# Fitting an antibody to a DUF4329 domain-containing protein

The surface this antibody Fv covers is made mostly of strands, with a few adjoining loop residues, on a DUF4329 domain-containing protein from Dehalococcoides mccartyi. It mixes aliphatic and aromatic side chains with serines, threonines and glycines.

Target sequence: MEREIGVLICKSHQGRLSAGPPAHGDRDSVKVPVKCPAGTDPVALWHTHPSGSLRLSSTDVQTGKDHQIPYICVSNGKKGSTRCYKIKRD

Starting antibody: VH: QVQLQQPGAELVRPGASVKLSCKASGYNFKYYYINWFKQRPDQGLEWIGRILLLKDLIHYNQKFKDKAILTVDRSSSTAYMQLSSLTSEDSAVYYCTRGTILEIFGVPEDYWGQGTSVTVSS VL: DVVMTQTPLSLPVSLGDQASISCRSSQTVDKDNPFTLLHWYLQKPGQSPKLLIYKVSDRYSGVPDRFSGSGSGTDFTLKISRVEAEDLGVYFCSQSDLNSVTFGGGTKLEIK

Predicted starting complex, target first:
């Protein structure tokens, strides 16, 4: 069974995007680097769902909240589609 | 320096297949999409699909799902597009481009290959 | 399916003229919506397209300030305040989202 892959997407003050090294997780979770490089801020956590689902898990939502990541994005590994969700602050 | 190398031209017969290459250099190939576009002289640009090289995530324009197969060789940092059952409608310039994951959140990248001119002729 | 309609198809100008190119989308584009984007490209003969304007109105690096983009909803405009010879070629608008890219049919900017 394929593991999830997750990447933190970072943005410089000039708007350039960069990606942290990919992290691999277990079937139910993925470890993602918690920190963008100096001079950049997190804009999204992108990851894959081996199941093919485009829905967020409760773990995905909590990760976004815990790290103050504005968006969590999921790609369907079978069809290549991507969906992004804005993470609501409490 | 980011570069995408494509062969300049391919001459092929109707009904045959062709495999177009896009060799990437100057960056870590695995973290980006490679997009493919078709341009006929009088019909503008059409997006064929994209492949994310880290995970073989492939998204096709439905118009091209039975025409094009996108693949990648990570060891040579080369993306490929195979076009099958060629007809005169497939005569076009085909471009590969590099895109970042989720470019919608930032400044888009503007890296294009030089294009491959495919001519389908009997 | 998104349809992008450009007008005019051909725009003859004299050097130094102001030029205006229109692009209409079949789906609403909001520049503050991170999931639907409108861009403008210039393709000179024998070259690949080059990005001029992204996200409706932002100039790409190295693009002269005589180029400006505007618009909202379904109607967008690229303006060139003073056409120079290097500006000649075919202009394309594009709309993209997370899963697709669509181009307009193009507008050829050429000398009268």
């Amino acid at each position: 069974m394929e593991r999830e892959i997750g990447v933190l997407i970072c943005k410089s003050h000039q708007g350039r995007l960069s990606a942290g090294p990919p992290a691999h997780g277990d079937r139910d979770s993925v470890k993602v680097p918690v920190k963008c490089p100096a001079g950049t801020d997190p804009v999204a956590l992108w990851h894959t769902h081996p199941s093919g689902s485009l829905r967020l898990s409760s773990t995905d939502v909590q990760t976004g909240k815990d790290h103050q990541i504005p968006y969590i994005c999921v790609s369907n590994g079978k069809k290549g589609s991507t969906r992004c969700y804005k993470i609501k602050r409490d | 320096q980011v570069q995408l190398q494509q062969p300049g031209a391919e001459l092929v017969r109707p009904g045959a297949s062709v495999k177009l290459s896009c060799k990437a250099s100057g960056y870590n190939f695995k973290y980006y999409y490679i997009n493919w576009f078709k341009q006929r002289p009088d019909q503008g640009l059409e997006w064929i699909g994209r492949i994310l090289l880290l995970k073989d995530l492939i998204h096709y324009n439905q118009k091209f799902k039975d025409k094009a197969i996108l693949t990648v060789d990570r060891s040579s940092s080369t993306a490929y597009m195979q076009l099958s059952s060629l007809t005169s409608e497939d005569s076009a310039v085909y471009y590969c481009t590099r895109g970042t994951i989720l470019e919608i959140f930032g400044v888009p990248e503007d890296y294009w290959g030089q294009g491959t001119s495919v001519t389908v002729s009997s | 399916d998104v349809v992008m309609t450009q007008t005019p198809l051909s725009l003859p100008v004299s050097l130094g003229d102001q030029a205006s190119i229109s692009c209409r989308s079949s789906q609403t584009v909001d520049k503050d919506n991170p999931f639907t984007l409108l861009h403008w490209y210039l393709q000179k003969p024998g070259q690949s397209p080059k990005l001029l304007i992204y996200k409706v109105s932002d100039r790409y690096s190295g693009v002269p300030d005589r180029f400006s983009g505007s618009g909202s909803g379904t109607d967008f405009t690229l303006k060139i305040s003073r056409v120079e010879a290097e500006d000649l070629g075919v202009y394309f608008c594009s709309q993209s989202d997370l899963n697709s890219v669509t181009f307009g049919g193009g507008t050829k900017l050429e000398i009268k």

All structures and outcomes here come from computation, and none is a measurement. Numbering runs sequentially along each chain and follows no antibody scheme. Each mutant is built on the baseline, the best design so far, and compared with it.

## Heavy-chain L57->G, T100->D and V107->L

Q: In CDR-H2, L57 rests on target W46 and G77. In CDR-H3, T100 grazes target L17, and V107 shares a backbone hydrogen bond with target G15. What do these substitutions do?

A: Predicted affinity is far lower, and the starting design remains the baseline. No reliable pose emerges. Glycine may remove useful packing while aspartate brings charge near a leucine, but the effects cannot be separated.

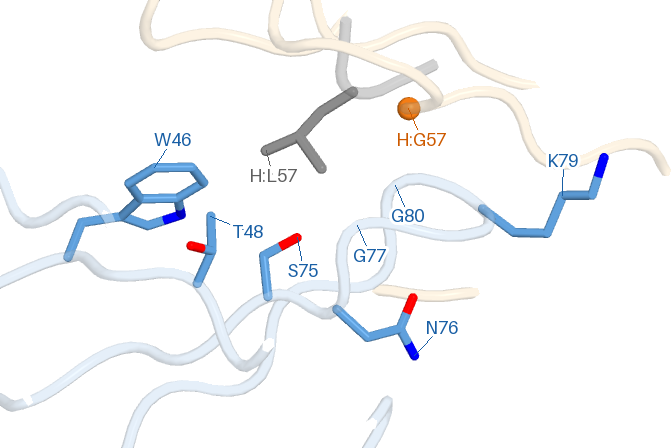
Heavy-chain L57->G near target W46 and G77, with the old side chain gray, the new residue orange and target residues blue. These views use one predicted model apiece and draw its polar contacts as dashes; the text goes by what most predictions agree on, which may be fewer bonds.

## Heavy-chain L57->F and F105->Y

Q: L57 touches target W46 and G77, while F105 lies against target V43, A44, Y71, C73 and C84. How do larger side chains fare?

A: The mutant underperforms badly in silico and cannot be placed with confidence. Either the new ring at 57 or the hydroxyl at 105 could be hard to accommodate.

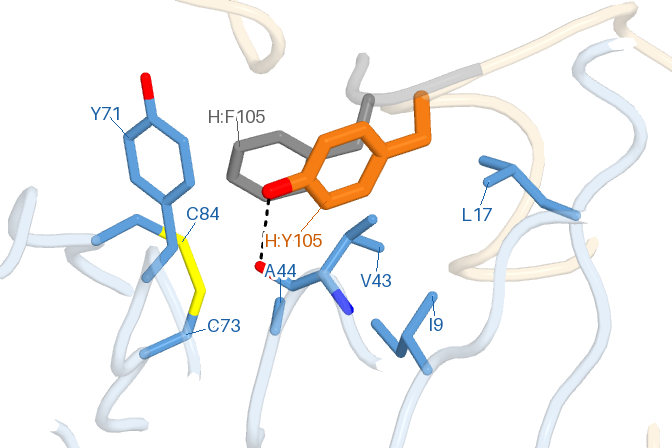
Heavy-chain F105->Y with target V43, A44, Y71, C73 and C84.

## Heavy-chain K55->M with light-chain D32->N and Y60->A

Q: Heavy-chain K55 forms a salt bridge with target E2 and leans on target I5. Neither light-chain residue has a steady target contact. What follows from replacing all three?

A: The substitutions are expected to enhance affinity, and all three enter the baseline. The pose shifts, and M55 meets target I5, W46 and T48. Light-chain N32 brushes target K11, while A60 still has no steady partner.

In the heavy chain, I101 trades target I9 for V7 and A19, L102 trades target W46 for I9, and L52 loses its packing on target W46. A flexible, uncharged methionine plausibly suits this largely nonpolar patch well enough to outweigh the lost salt bridge, though its contribution is not isolated.

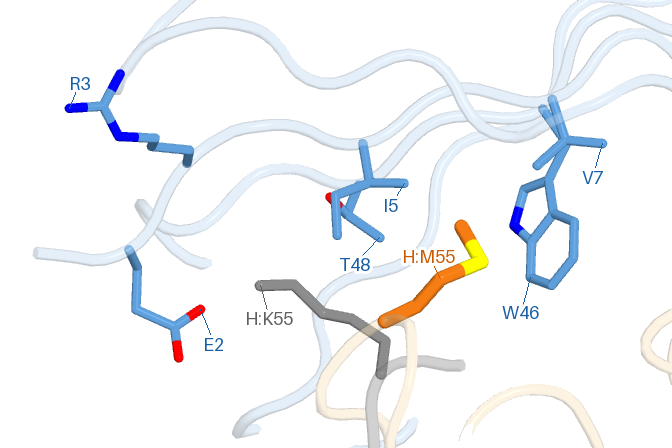
Heavy-chain K55->M with target E2, I5, W46 and T48.

## Heavy-chain I104->M and F105->Y with light-chain F35->I

Q: Heavy-chain I104 now sits on target W46, and F105 on target I9, W46 and C73. Light-chain F35 covers target Y71, C73 and C84. How does this mutant compare?

A: It is a much poorer predicted binder and adopts a different pose. Y105 moves to target I5, V7 and P22, while M104 and light-chain I35 only skim target A19. The original side chains probably help set the antibody's orientation.

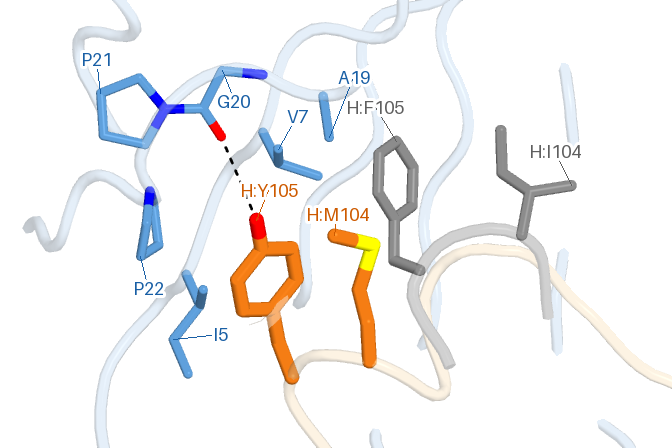
Heavy-chain F105->Y and I104->M near target I5, V7, A19 and P22, with the old binder laid onto the new pose.

## Heavy-chain M55->D and I104->T with light-chain K55->F

Q: Heavy-chain M55 contacts target I5, W46 and T48, and I104 also meets that tryptophan. Light-chain K55 hydrogen-bonds to the backbone of target G15. Which way does the prediction move?

A: Predicted affinity is sharply lower, with no dependable pose. Polar residues probably cover target W46 poorly, and a phenylalanine side chain cannot donate a hydrogen bond.

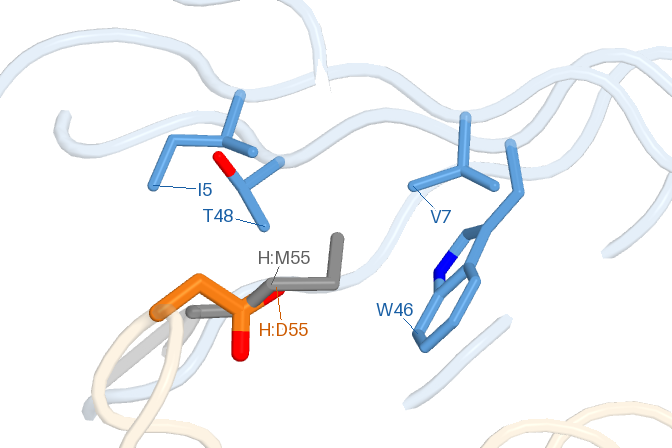
Heavy-chain M55->D overlaid on the earlier pose, beside target I5, V7, W46 and T48.

## Heavy-chain L102->I and F105->Q

Q: L102 lies along target I9, L17 and S18, and F105 against target I9, W46 and C73. What happens with an isomer at one position and an amide at the other?

A: The pair is expected to reduce affinity greatly, and the pose is uncertain. Glutamine gives up a broad nonpolar face, a likely cost here, although isoleucine's different branching may also matter.

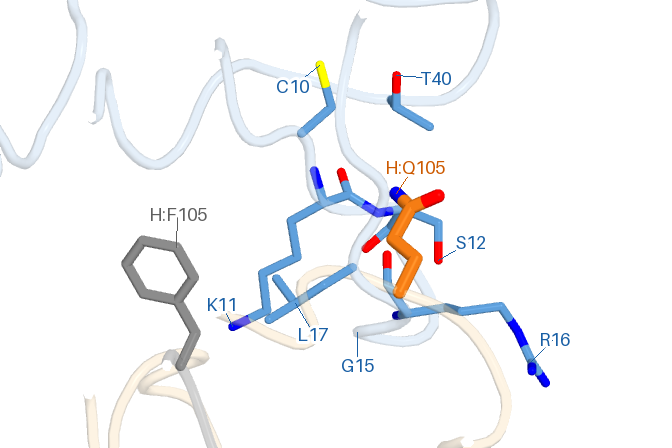
Heavy-chain F105->Q overlaid on the earlier pose, near target K11, G15 and L17.

## Heavy-chain M55->V with light-chain N99->Q

Q: M55 spans target I5, W46 and T48, while N99 hydrogen-bonds to the backbone of target T82. What comes of keeping their chemistry but changing their lengths?

A: The mutant strongly underperforms in silico. Q99 keeps the hydrogen bond, but V55 reaches only target I5, and heavy-chain I101 loses target V7 and A19. This suggests that position 55 needs reach as well as hydrophobicity.

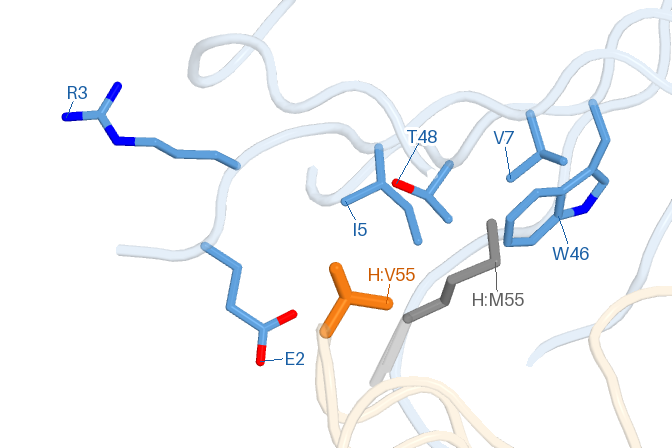
Heavy-chain M55->V with target I5, V7, W46 and T48.

## Heavy-chain L54->I with light-chain L98->F

Q: L54 rests on target P22, and L98 on target T82 and C84. How do these hydrophobic exchanges turn out?

A: Predicted affinity is much lower, even though I54 adds target V7 and F98 adds target W46. Other contacts rearrange: heavy-chain L52 replaces L57 on target W46, heavy-chain I101 swaps target A19 for I9, and light-chain K55 loses its bond to target G15. The local gains may come at the expense of the overall fit.

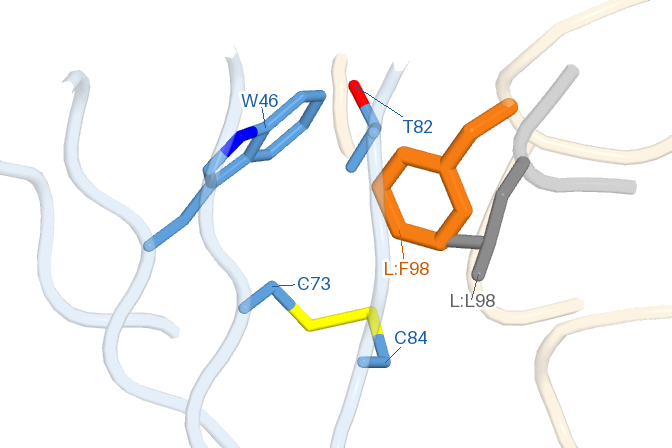
Light-chain L98->F with target W46, C73, T82 and C84.

## Heavy-chain L57->R and I101->T with light-chain P34->T

Q: Heavy-chain L57 meets target W46 and S75, and I101 meets target V7, A19 and W46. Light-chain P34 touches target V43. What does added polarity do?

A: It gives a far poorer predicted binder without a trustworthy pose. Burying a charge and a hydroxyl near target W46 probably costs favorable interactions with water that the surface cannot repay.

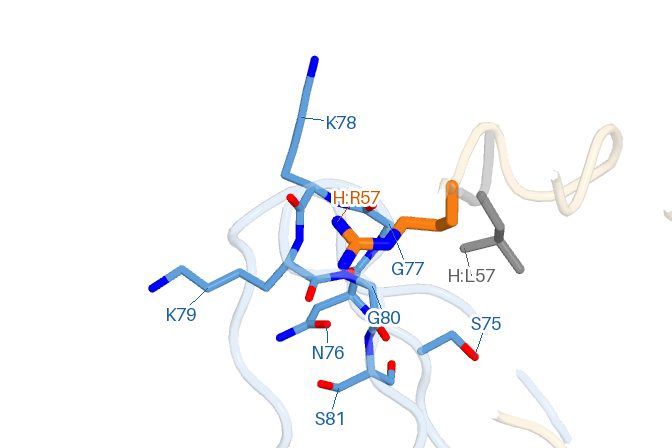
Heavy-chain L57->R overlaid on the earlier pose, beside target S75 through S81.

## Heavy-chain M55->S, I104->P and F105->Y

Q: All three original residues contact target W46. M55 also reaches target I5 and T48, and F105 reaches target I9 and C73. What is the result?

A: The combination is expected to reduce affinity substantially. S55 only grazes methionine's partners, P104 has no steady contact, and Y105 retains just target I9. New CDR-H2 contacts, including a backbone hydrogen bond from I58 to target G80, apparently cannot offset the packing lost around the tryptophan.

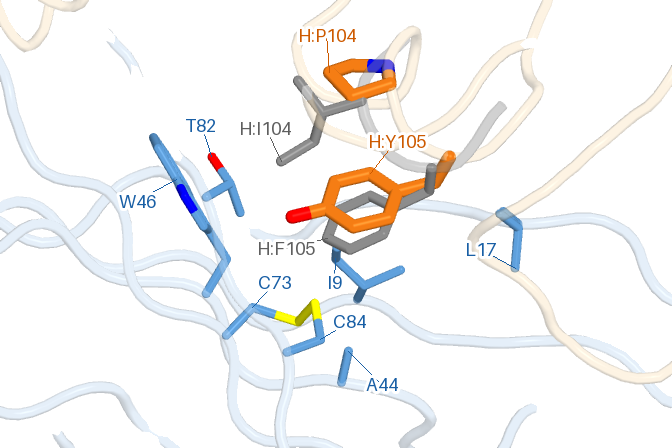
Heavy-chain F105->Y and I104->P with target I9, W46 and C73.

## Heavy-chain F29->I and E109->I with light-chain L37->S

Q: None of these residues makes steady contact with the target. What effect, if any, does replacing them have?

A: The mutant outperforms the baseline in silico, and all three substitutions carry forward. The new residues also lack steady target contacts, so the interface does not explain the gain. An indirect effect on loop shape is possible.

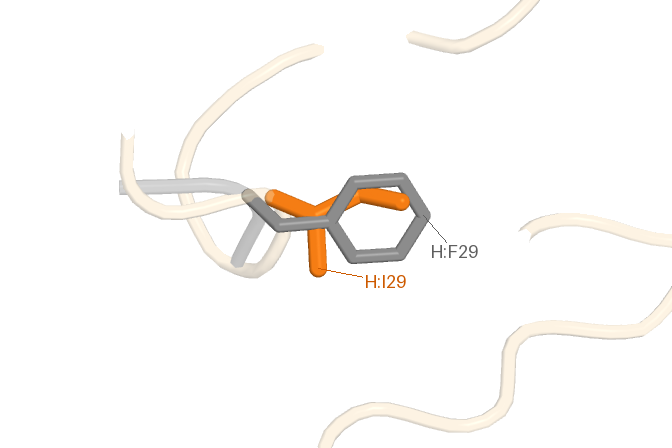
Heavy-chain F29->I, with no target residue close enough to draw.

## Heavy-chain L102->I with light-chain L98->H and N99->H

Q: Heavy-chain L102 covers target I9, L17, S18 and A19. Light-chain L98 contacts target T82 and C84, while N99 lies against target S81 and T82 and bonds to the latter's backbone. How does the mutant fare?

A: Its predicted affinity is far lower. I102 loses target I9 and L17, H98 loses target C84, and H99 has no steady partner. Heavy-chain I101 also leaves target W46 as heavy-chain Y33 moves onto it. Weaker packing by both CDR3 loops is a likely cause.

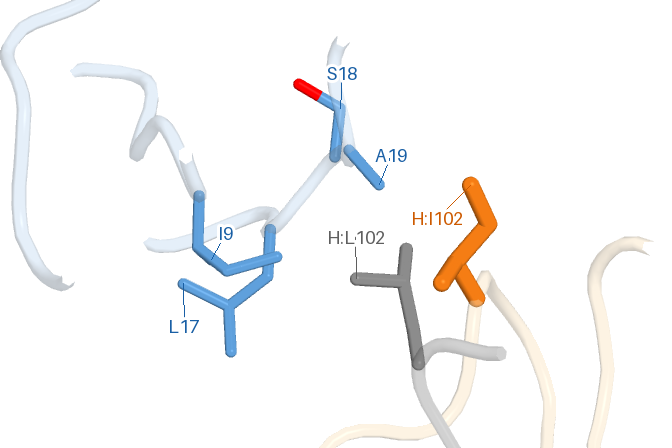
Heavy-chain L102->I with target I9, L17, S18 and A19.

## Heavy-chain L57->A and L102->N

Q: L57 sits against target W46, S75 and G77, and L102 against target I9, L17, S18 and A19. What happens when one leucine shrinks and the other turns polar?

A: The result is a much poorer predicted binder with no convincing pose. Both substitutions remove nonpolar surface, which probably loosens two separate parts of the interface.

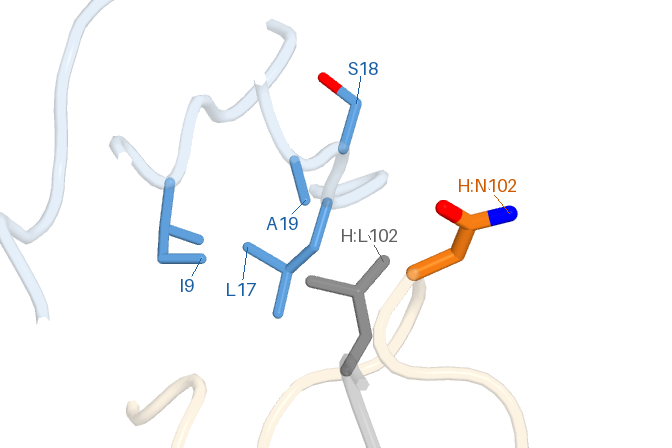
Heavy-chain L102->N overlaid on the earlier pose, with target I9, L17, S18 and A19.

## Heavy-chain I58->L with light-chain P34->D

Q: I58 lightly brushes target G77 through G80, and P34 now rests on target Y71. What do a change of branching and a new charge produce?

A: Predicted affinity is higher, and both substitutions join the baseline. L58 skims target K79 and G80, D34 stays on target Y71, and light-chain F35 loses target V43. These contacts offer no clear explanation, though replacing proline may let CDR-L1 settle differently.

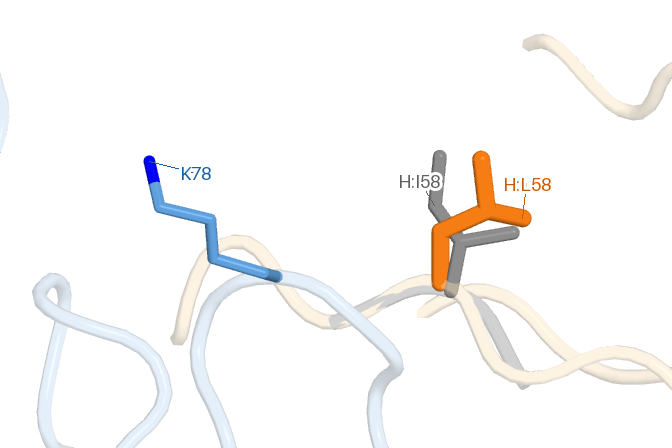
Heavy-chain I58->L near target K78.

## Heavy-chain L52->Y, I104->V and V107->L

Q: L52 just reaches target W46, and V107 just reaches target L17. I104 packs against target W46 and T82. What if the first two grow while I104 shrinks?

A: The mutant underperforms by a wide margin in silico. Y52 and L107 now pack against their partners, but V104 loses steady contact and light-chain K55 loses its bond to target G15. The lost interactions may be worth more than the new ones.

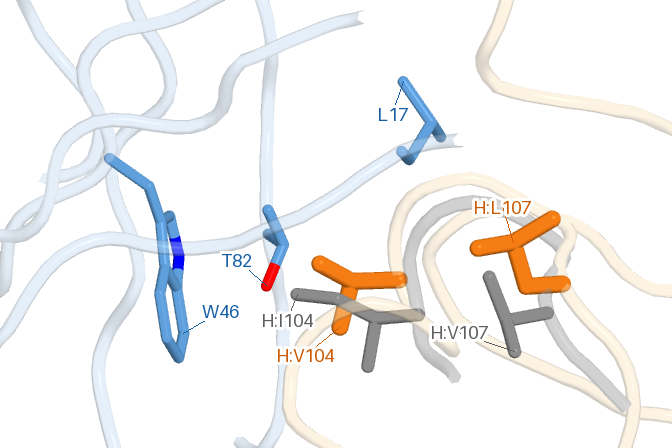
Heavy-chain I104->V and V107->L with target L17, W46 and T82.

## Heavy-chain M55->F, L57->I and L58->I

Q: M55 nestles among target I5, V7, W46 and T48. L57 contacts target T48 and S75, and L58 grazes target K79 and G80. How does this reshaped CDR-H2 perform?

A: The changes are expected to reduce affinity markedly. The pose shifts, taking F55 to target I9, L17, V43, A44 and W46, and I57 to target K11 and L17. I58 has no steady contact, and heavy-chain I101 leaves target V7 and A19. A rigid ring may fit methionine's site poorly, although the isoleucines could share responsibility.

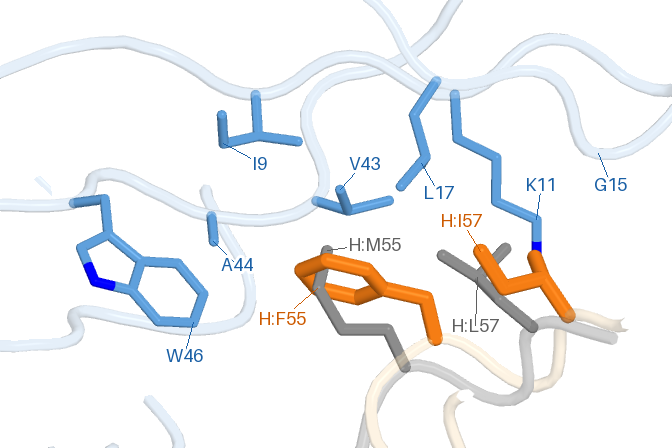
Heavy-chain M55->F and L57->I near target I9, K11, L17 and W46, with the old binder laid onto the new pose.

## Heavy-chain L54->Y and M55->W with light-chain N99->H

Q: Heavy-chain L54 touches target P22, and M55 touches target I5, V7, W46 and T48. Light-chain N99 meets target S81 and bonds to the backbone of target T82. What do rings at these positions do?

A: Predicted affinity is much lower. Y54 keeps target P22, W55 exchanges target T48 for P22, and H99 bonds instead to the backbone of target K78 and G80. Heavy-chain L57 loses target T48, and heavy-chain H59 loses its bond to target G80 and its packing on target S81. The bulkier residues plausibly displace useful neighbors.

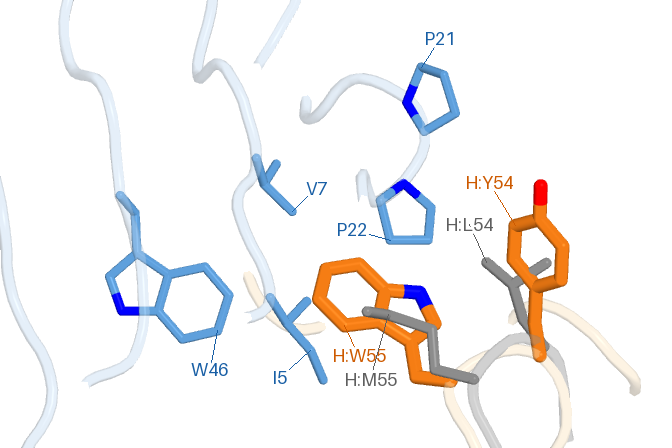
Heavy-chain M55->W and L54->Y near target I5, V7, P22 and W46, with the old binder laid onto the new pose.

## Heavy-chain Y33->I and L102->I

Q: Y33 makes glancing contact with target W46, while L102 lies on target I9, L17 and S18. How does isoleucine serve at both?

A: This is a far poorer predicted binder. I102 keeps the same partners, but I33 has none. Heavy-chain M55 gains target H47, while heavy-chain L57 loses target T48 and S75. Y33 may support CDR-H2, though a cost from branching at 102 cannot be excluded.

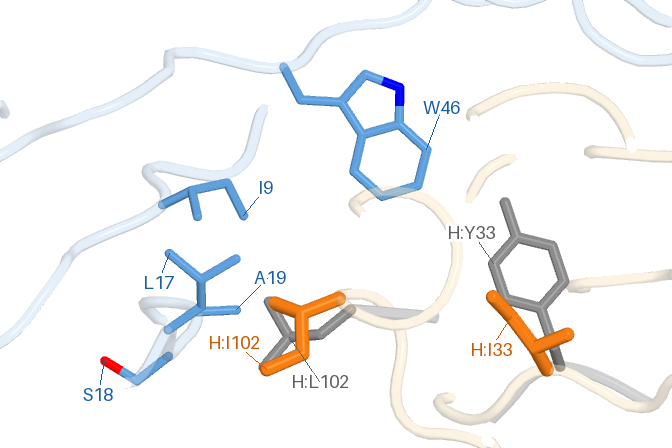
Heavy-chain L102->I and Y33->I with target I9, L17, S18 and W46.

## The resulting design

The best design is the baseline established by heavy-chain I58->L and light-chain P34->D. It also carries heavy-chain F29->I, K55->M and E109->I, and light-chain D32->N, L37->S and Y60->A. Its predicted affinity is far higher than the starting antibody's, and its interface is modelled with confidence.

Final antibody: VH: QVQLQQPGAELVRPGASVKLSCKASGYNIKYYYINWFKQRPDQGLEWIGRILLLMDLLHYNQKFKDKAILTVDRSSSTAYMQLSSLTSEDSAVYYCTRGTILEIFGVPIDYWGQGTSVTVSS VL: DVVMTQTPLSLPVSLGDQASISCRSSQTVDKNNDFTSLHWYLQKPGQSPKLLIYKVSDRASGVPDRFSGSGSGTDFTLKISRVEAEDLGVYFCSQSDLNSVTFGGGTKLEIK

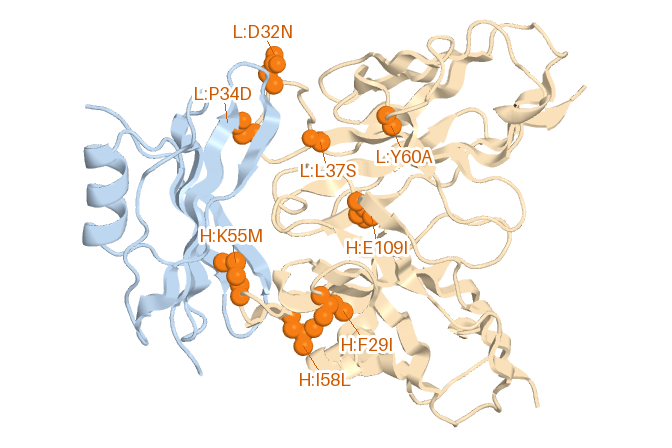
The whole final complex, with the target pale blue, the binder pale orange and side chains that differ from the start as orange spheres.

## What this target wants

The predictions favor closely fitted nonpolar side chains around target W46, supplied by heavy-chain M55, I101, I104 and F105. Position 55 does best with slender, flexible methionine, which also reaches target I5, V7 and T48. Heavy-chain leucines extend the coverage, with L54 on target P22, L57 on target T48 and S75, and L102 on target I9, L17 and S18. Light-chain F35 supplies a ring for target Y71 and C84, and light-chain L98 an aliphatic contact for target T82 and C84.

Around this core, the favored design uses polar side chains to hydrogen-bond to the target backbone: heavy-chain H59 to G80, light-chain K55 to G15 and light-chain N99 to T82.

The predictions disfavor polar, shortened or bulkier replacements in the core. Even the conservative heavy-chain substitutions F105->Y and L102->I appear only in much poorer predicted binders, although always alongside other changes, so no single substitution is proven responsible. Apart from heavy-chain K55->M, the retained substitutions lie at the rim or away from the target. The predictions therefore favor preserving the shape of the hydrophobic core and exploring around it.